The target is the bacterial transcription termination/antitermination protein NusG.

Target sequence: MSEAPKKRWYVVQAFSGFEGRVAQSLREHIKLHDMEELFGEVMVPTEEVVEIRGGLRRKSERKFFPGYVLVQMVMNDASWHLVRSVPRVMGFIGGTSDRPAPISDKEVDAIMNRLQQAGDKPRPKTMFEPGELGARQRWSIC

Starting minibinder: DEFEEMTLEELREEARSLRRSGRLTRRTRRRLIRAFFRELERRGFANPRQALIYAIIFLQMLKAQ

Predicted complex (target, then binder):
Amino acid sequence: MSEAPKKRWYVVQAFSGFEGRVAQSLREHIKLHDMEELFGEVMVPTEEVVEIRGGLRRKSERKFFPGYVLVQMVMNDASWHLVRSVPRVMGFIGGTSDRPAPISDKEVDAIMNRLQQAGDKPRPKTMFEPGELGARQRWSIC
Amino acid sequence: DEFEEMTLEELREEARSLRRSGRLTRRTRRRLIRAFFRELERRGFANPRQALIYAIIFLQMLKAQ
Repeated sequence: MSEAPKKRWYVVQAFSGFEGRVAQSLREHIKLHDMEELFGEVMVPTEEVVEIRGGLRRKSERKFFPGYVLVQMVMNDASWHLVRSVPRVMGFIGGTSDRPAPISDKEVDAIMNRLQQAGDKPRPKTMFEPGELGARQRWSIC
Repeated sequence: DEFEEMTLEELREEARSLRRSGRLTRRTRRRLIRAFFRELERRGFANPRQALIYAIIFLQMLKAQ
């Protein structure tokens, strides 16, 4: 019985300022090359920042890690090449040049444990829940 | 410890610099991670998911060749 491929999260480096365009182009390339079964969600991390301008509180959007896109995918030679063929993609980060490291559940657990420091730590069933990445969250400036 | 007075942005750039120059040792990696998490807590993210995303990206940066 063959092992079913599992989609994992990878971090892709793109030219700063092109994250949204890269994400959209990647989705188009996936469809064009009939690779939808190998890919899941594509997410651009963003945050809202509240600034005071002229005595008024204003919301603005800021990227702490500009130039990064998160991609859920099955890693193989075909999917790897597809991602790297997208304009303005510099490559995957993590691991070696030809073997990008996925984000594992163990790494998510370790990060969550460090961030909470409480005796109890809630853990989501996945790193990102469906719809979670499509809803923008307000972030305070700190 | 020189990393403990850095902002998150400075830690990001320092990690990138040490990575590029080949000076990212196991000890320096641990110190960077500790400082990054401390600054993440000090910054006080309202949403733990944001903190998780930033930590994931930072840790992946430290894995890159």

All structures and binding effects described here come from computational prediction, not from laboratory measurement.

The first variant puts isoleucine in place of the binder's Pro48, valine in place of Ile53 and methionine in place of Tyr54, all in helix 3, and predicted affinity improves. Where proline only grazes target Leu115, Ile48 nestles against target Met112, Leu115 and Gln116. Val53 adds target Met43 and Leu70 to the Pro45 contact, while Met54 keeps target Phe64 but loses Phe65. Broader hydrophobic coverage may explain the gain, though the binder also shifts. This becomes the template, the design that further mutations build on.

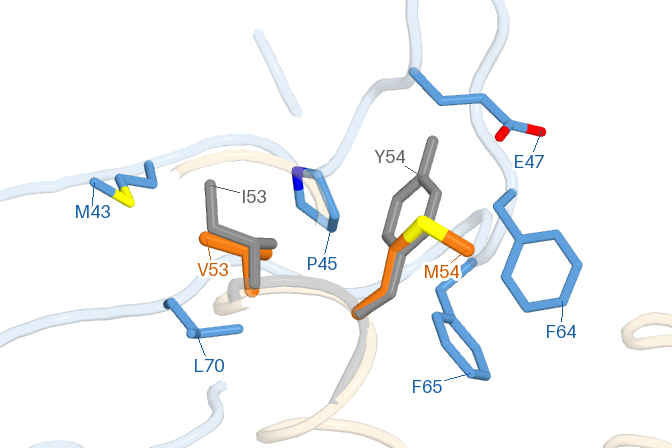
Valine in place of Ile53 and methionine in place of Tyr54 near target Pro45 and Phe64, with old side chains overlaid in gray, new ones orange and target residues blue. Throughout, dashed lines are the polar contacts of just the one model drawn; the text counts only contacts that most of the models share.

With histidine in place of Arg12 and lysine in place of Gln50, the modelled hold is neither tighter nor looser. His12 trades a hydrogen bond to target Phe64's backbone for one to Tyr68. Lys50 leaves target Thr46, Glu47 and Glu48 for a salt bridge with Glu61. These exchanges may balance out, and the template stays.

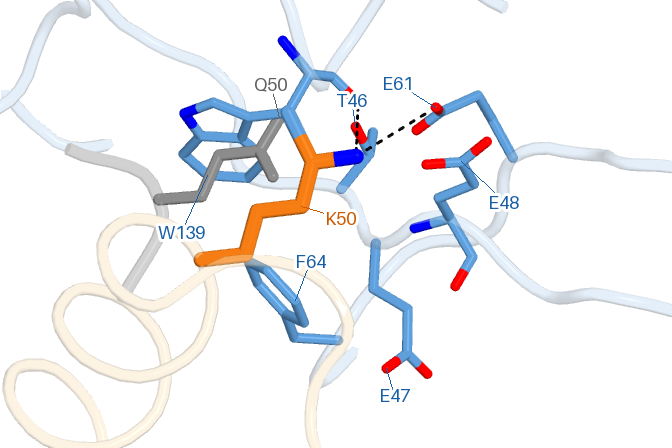
Lysine in place of Gln50, with target Thr46, Glu48 and Glu61.

Next to the template, a variant with arginine in place of Gln50 and tyrosine in place of Met54 is predicted to bind worse. Arg50 swaps a backbone hydrogen bond with target Glu48 for a salt bridge, and Tyr54 adds hydrogen bonds to the target backbone at Thr46 and Glu47. These favorable-looking contacts don't explain the loss.

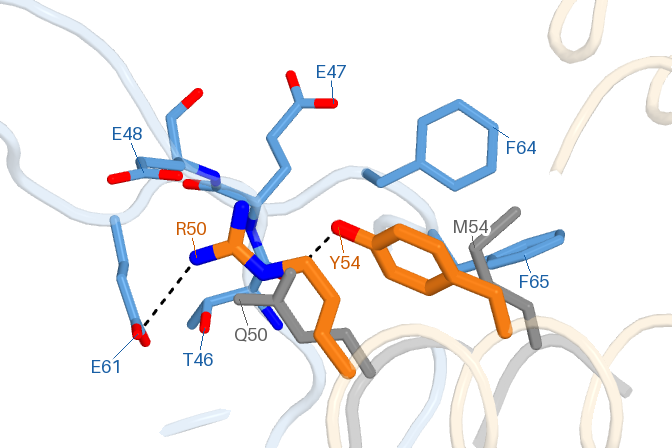
Arginine in place of Gln50 and tyrosine in place of Met54, with target Thr46, Glu47 and Glu48.

Arginine in place of Phe37 and valine in place of Arg38, both in helix 2, appear to compromise predicted binding severely. No reliable docking emerges. Arg38 has no stable target partner in the template, whereas Phe37 rests on target Ile111 and Arg114, so I suspect the loss of that ring and the new positive charge beside a target arginine.

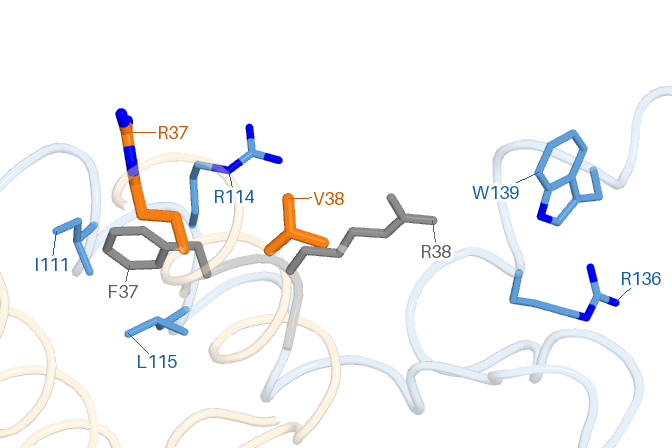
Arginine in place of Phe37 and valine in place of Arg38, with target Ile111 and Arg114.

Glutamate in place of Arg42, proline in place of Leu52 and arginine in place of Ile57 sharply weaken predicted affinity. The binder's placement becomes uncertain. In the template, Arg42 makes no lasting contact, Leu52 meets target Ile111 and Met112, and Ile57 sits among target Val11, Pro45, Phe65, Tyr68 and Leu70. Either a helix-breaking proline or a charge in that greasy pocket could be responsible.

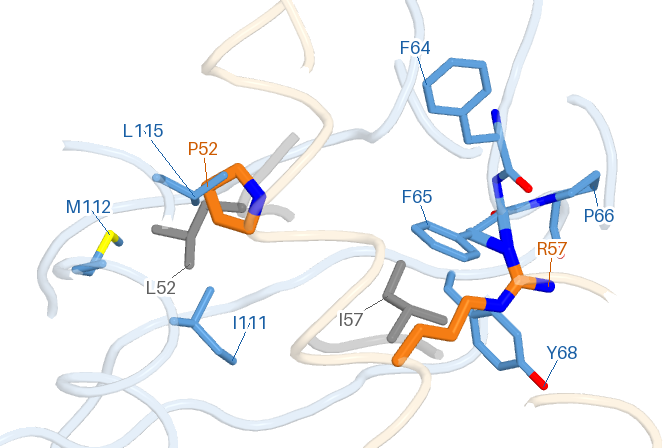
Proline in place of Leu52 and arginine in place of Ile57, with target Phe65, Tyr68 and Ile111.

Put valine in place of both Phe37 and Leu52, and the computed hold is looser. The binder docks differently, with Val37 giving up target Ile111 and Arg114 and just brushing Leu115. Val52 keeps target Ile111 and Met112 and adds Val108. Valine may be too short to stand in for the ring, and it generally suits helices poorly.

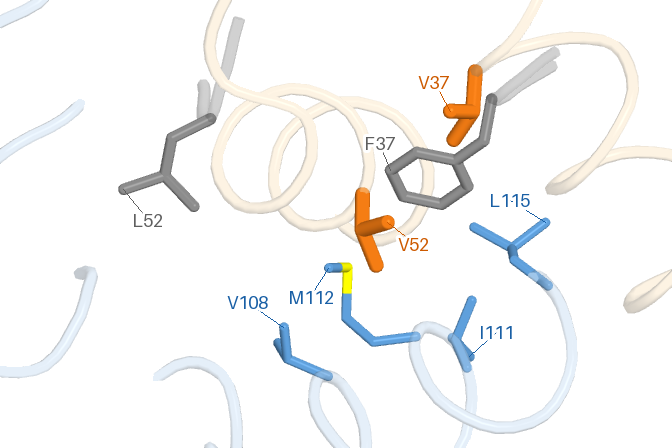
Valine in place of Phe37 and Leu52, old binder overlaid, with target Val108, Ile111 and Leu115.

Compared with the template, a variant with asparagine in place of Glu5 and aspartate in place of Phe37 is expected to bind worse. Position 5 has no consistent partner either way. Asp37 forms a salt bridge with target Arg114 but loses Ile111, suggesting that a charge pair cannot replace nonpolar bulk here.

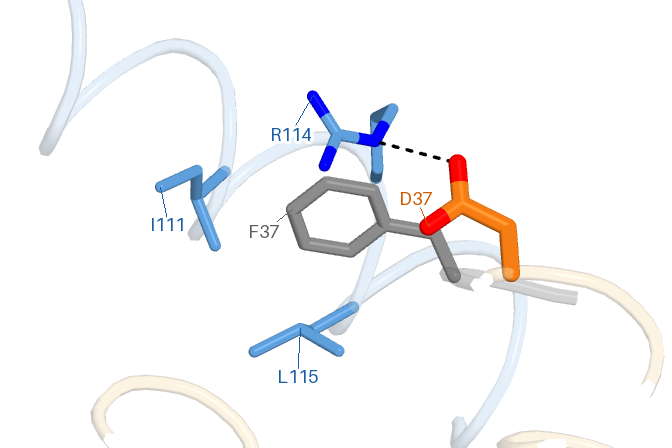
Aspartate in place of Phe37, with target Ile111, Arg114 and Leu115.

Glutamine in place of Glu39, proline in place of Ile48 and lysine in place of Arg49 appear to compromise modelled binding. Position 39 stays unengaged, and Lys49 preserves arginine's contacts with target Glu41 and Met43. Proline is the likeliest cause, since it surrenders isoleucine's seat on target Met112, Leu115 and Gln116.

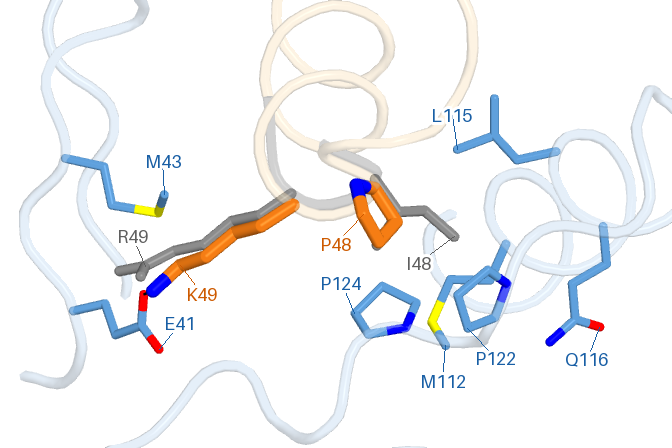
Proline in place of Ile48 and lysine in place of Arg49, with target Glu41, Met112 and Leu115.

Tryptophan in place of the binder's Glu41 and histidine in place of Ala64 lower predicted affinity. Trp41 lies on target Ala118 and Gly119 but forfeits the salt bridge to Arg114. In the tail, His64 gains contact with target Ile93 and a hydrogen bond to Gly95's backbone. The lost charge pair may outweigh these additions.

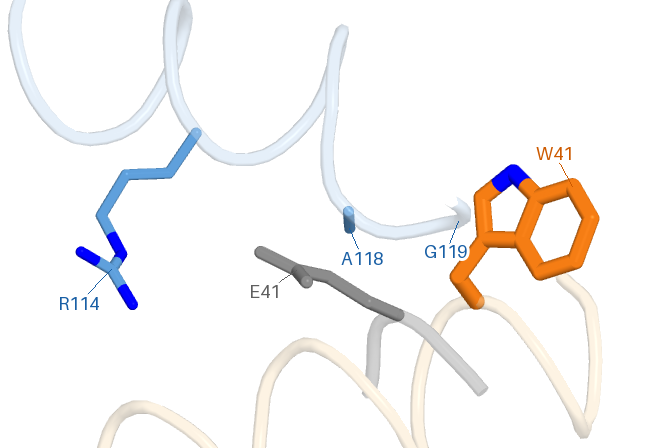
Tryptophan in place of binder Glu41, with target Arg114, Ala118 and Gly119.

With aspartate in place of Ala46 and phenylalanine in place of Met54, the predicted grip loosens. Loop position 46 loses a faint contact with target Glu48, perhaps through charge repulsion. Phe54 reaches beyond target Phe64 to Pro45, Thr46, Glu47 and Phe65. As with tyrosine, a ring here touches more of the target without producing a better variant.

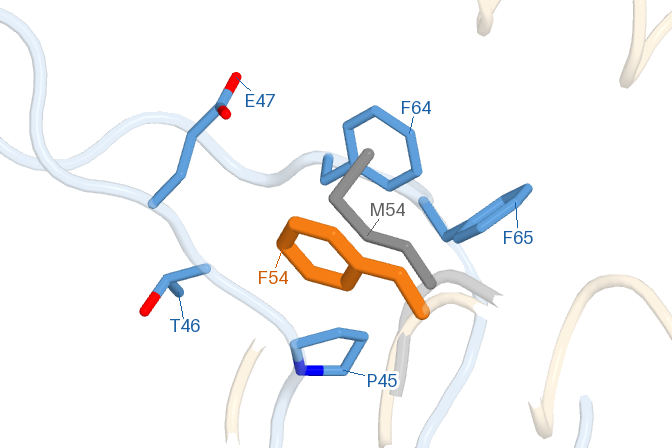
Phenylalanine in place of Met54, with target Pro45, Glu47 and Phe64.

Against the template, phenylalanine in place of Leu8 and glutamine in place of binder Glu41 give worse computed binding. Position 8 in helix 1 still meets target Phe64. Gln41 keeps target Ala118 but, being neutral, cannot form the salt bridge to Arg114. The binder also shifts and sheds some helix 3 contacts, so charge may be only part of the story.

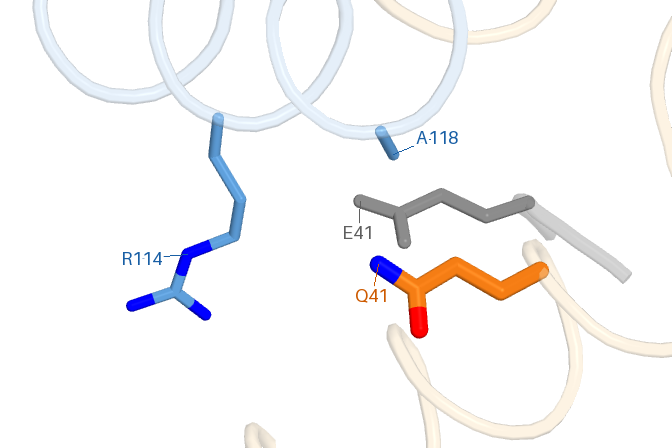
Glutamine in place of binder Glu41, with target Arg114 and Ala118.

Tryptophan in place of Arg49 and threonine in place of Gln60 appear to hurt predicted binding. Trp49 loses the salt bridge to target Glu41 and only skims Met43. Thr60 retains target Val11 and Ile93 but loses Ile103 and glutamine's hydrogen bonds to the Ile93 and Ala101 backbone, probably for lack of reach.

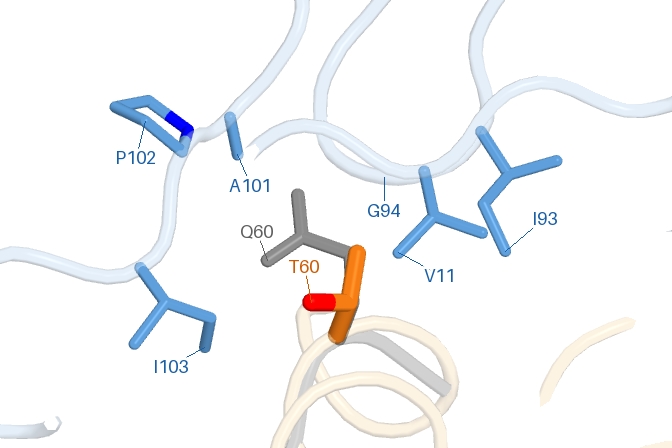
Threonine in place of Gln60, with target Val11, Ile93 and Ala101.

Glutamate in place of Arg43 and lysine in place of Gln60 greatly reduce predicted affinity. There is no trustworthy bound structure to inspect. In the template, Arg43 pairs with target Glu47, which glutamate would likely repel, and lysine at 60 would bring a charge among target Val11, Ile93 and Ile103.

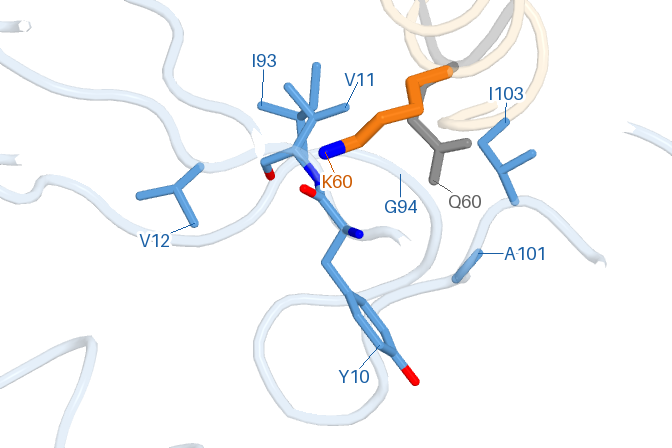
Lysine in place of Gln60, overlaid on the template's pose, with target Val11, Ile93 and Ile103.

Put alanine in place of binder Glu41 and isoleucine in place of Phe45, and the modelled hold slackens. Ala41 loses the salt bridge to target Arg114 and hardly reaches Ala118. Ile45, in the loop before helix 3, leaves target Leu115 and merely grazes Glu47. Either loss could matter.

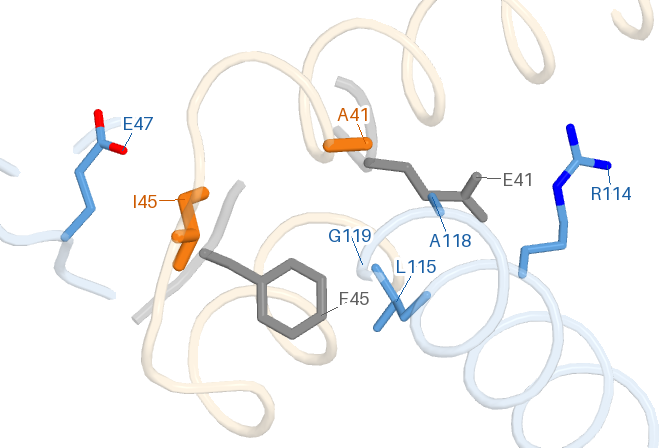
Alanine in place of binder Glu41 and isoleucine in place of Phe45, with target Arg114, Leu115 and Ala118.

Beside the template, a variant with methionine in place of Leu40 and isoleucine in place of Phe45 is predicted to bind worse. Position 40 brushes target Leu115 before and after, while Ile45 disengages and binder Ile48 loses target Gln116. This again suggests that the Phe45 ring is useful for covering target Leu115.

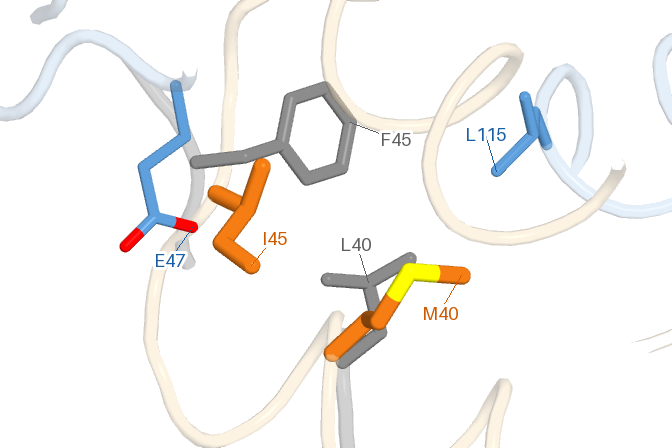
Methionine in place of Leu40 and isoleucine in place of Phe45, old binder overlaid, with target Glu47 and Leu115.

Lysine in place of Gln50 and glutamine in place of Val53 appear to boost predicted binding. Lys50 hydrogen-bonds to target Thr46 instead of Glu48's backbone, and Gln53 keeps target Pro45 and Leu70 while dropping Met43. Binder Arg49 also loses its salt bridge, so the contacts offer no clear explanation. Lysine may suit this acidic stretch of the target, but it brings no gain when paired with His12. Both mutations enter the template.

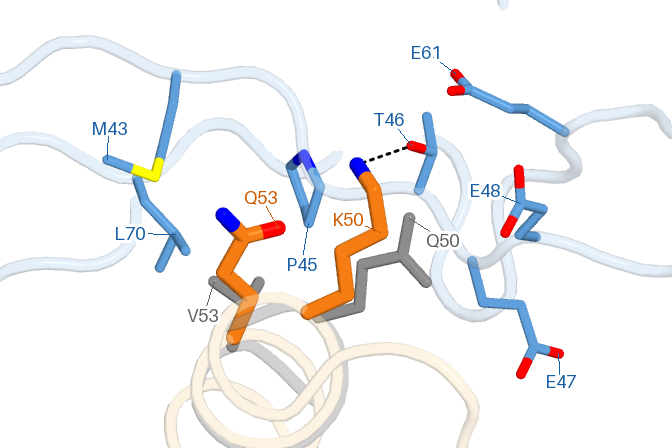
Lysine in place of Gln50 and glutamine in place of Val53, with target Pro45, Thr46 and Leu70.

Histidine in place of Arg12 and methionine in place of Arg16 leave predicted affinity about as it is. His12 again exchanges the hydrogen bond to target Phe64's backbone for one to Tyr68, apparently an even trade. Position 16, previously unengaged, lightly touches target Gln13 and Tyr68. Neither mutation is kept.

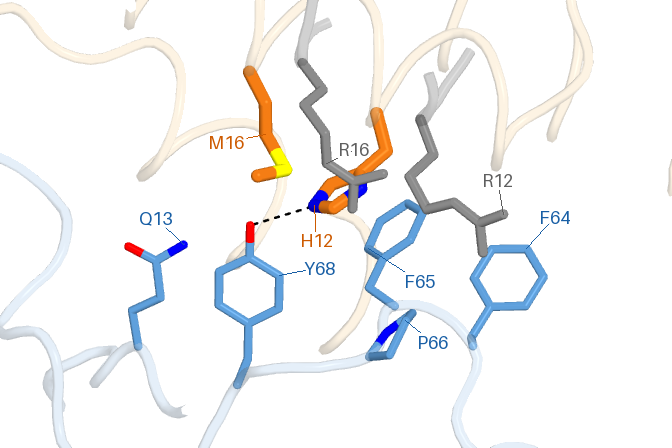
Histidine in place of Arg12 and methionine in place of Arg16, with target Gln13, Phe64 and Tyr68.

With tryptophan in place of Leu59 and proline in place of Ala64, the computed hold is tighter. Trp59 in helix 3 keeps leucine's contact with target Ile111, extends to Arg114 and hydrogen-bonds to Glu107. Pro64 loses a backbone hydrogen bond with target Gly95. The indole, with its broad face and NH donor, is the plausible source of the gain, though it isn't tested alone. This variant becomes the template.

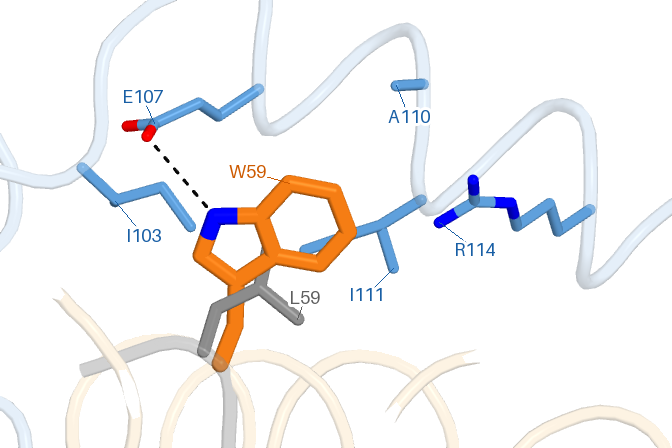
Tryptophan in place of Leu59, with target Glu107, Ile111 and Arg114.

Relative to that template, tyrosine in place of Arg43 and serine in place of Ala46 give far worse predicted binding. Tyr43 replaces a like-charge encounter with target Arg62 with a hydrogen bond and meets Phe64, but sacrifices the salt bridge to Glu47. Position 46 still skims target Glu48, while binder Phe45 moves from target Leu115 to Glu47. The lost bridge and the displaced ring may both contribute.

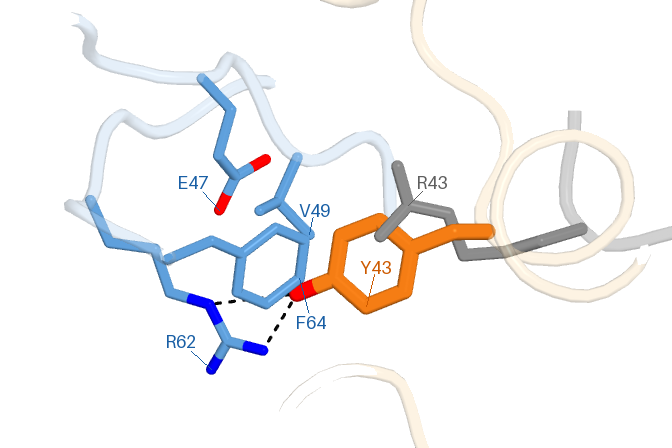
Tyrosine in place of Arg43, with target Glu47, Arg62 and Phe64.

The best design overall carries Ile48, Lys50, Gln53, Met54, Trp59 and Pro64. It is predicted to bind far better than the starting minibinder, with a confidently modelled interface.

Final sequence: DEFEEMTLEELREEARSLRRSGRLTRRTRRRLIRAFFRELERRGFANIRKALQMAIIFWQMLKPQ

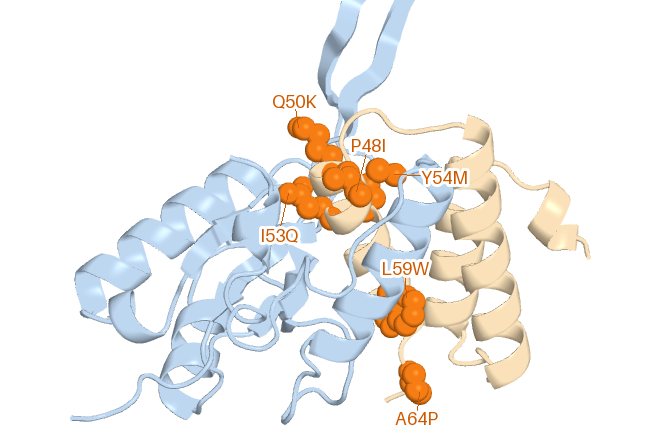
The final complex, with NusG pale blue, the binder pale orange and side chains that differ from the start as orange spheres.

For this target, the predictions favor a largely hydrophobic face on helix 3: Ile48 and Leu52 against target Met112 and Leu115, Ile57 among target Val11, Pro45, Phe65 and Tyr68, and flexible Met54 by target Phe64. They also favor side chains that combine packing with hydrogen bonding, namely Trp59 by target Glu107 and Ile111, and Gln60 reaching the target backbone at Ala101. Lys50 and Gln53 are supported as a pair.

Outside that helix, the preferred designs keep aromatic Phe37 and Phe45 around target Leu115, and positive Arg43 opposite target Glu47. They retain binder Glu41 too, although its salt bridge to target Arg114 is absent from the final model. Helix 1 leans on target Phe64 and Phe65 and tolerates histidine at position 12.

Because the mutations come in groups, individual blame is an inference. Still, the predictions argue against proline at binder positions 48 or 52, aromatic rings at 54, positive charge at 37, 57 or 60, a shortened side chain at 60, and giving up the rings at 37 and 45 or the arginine at 43.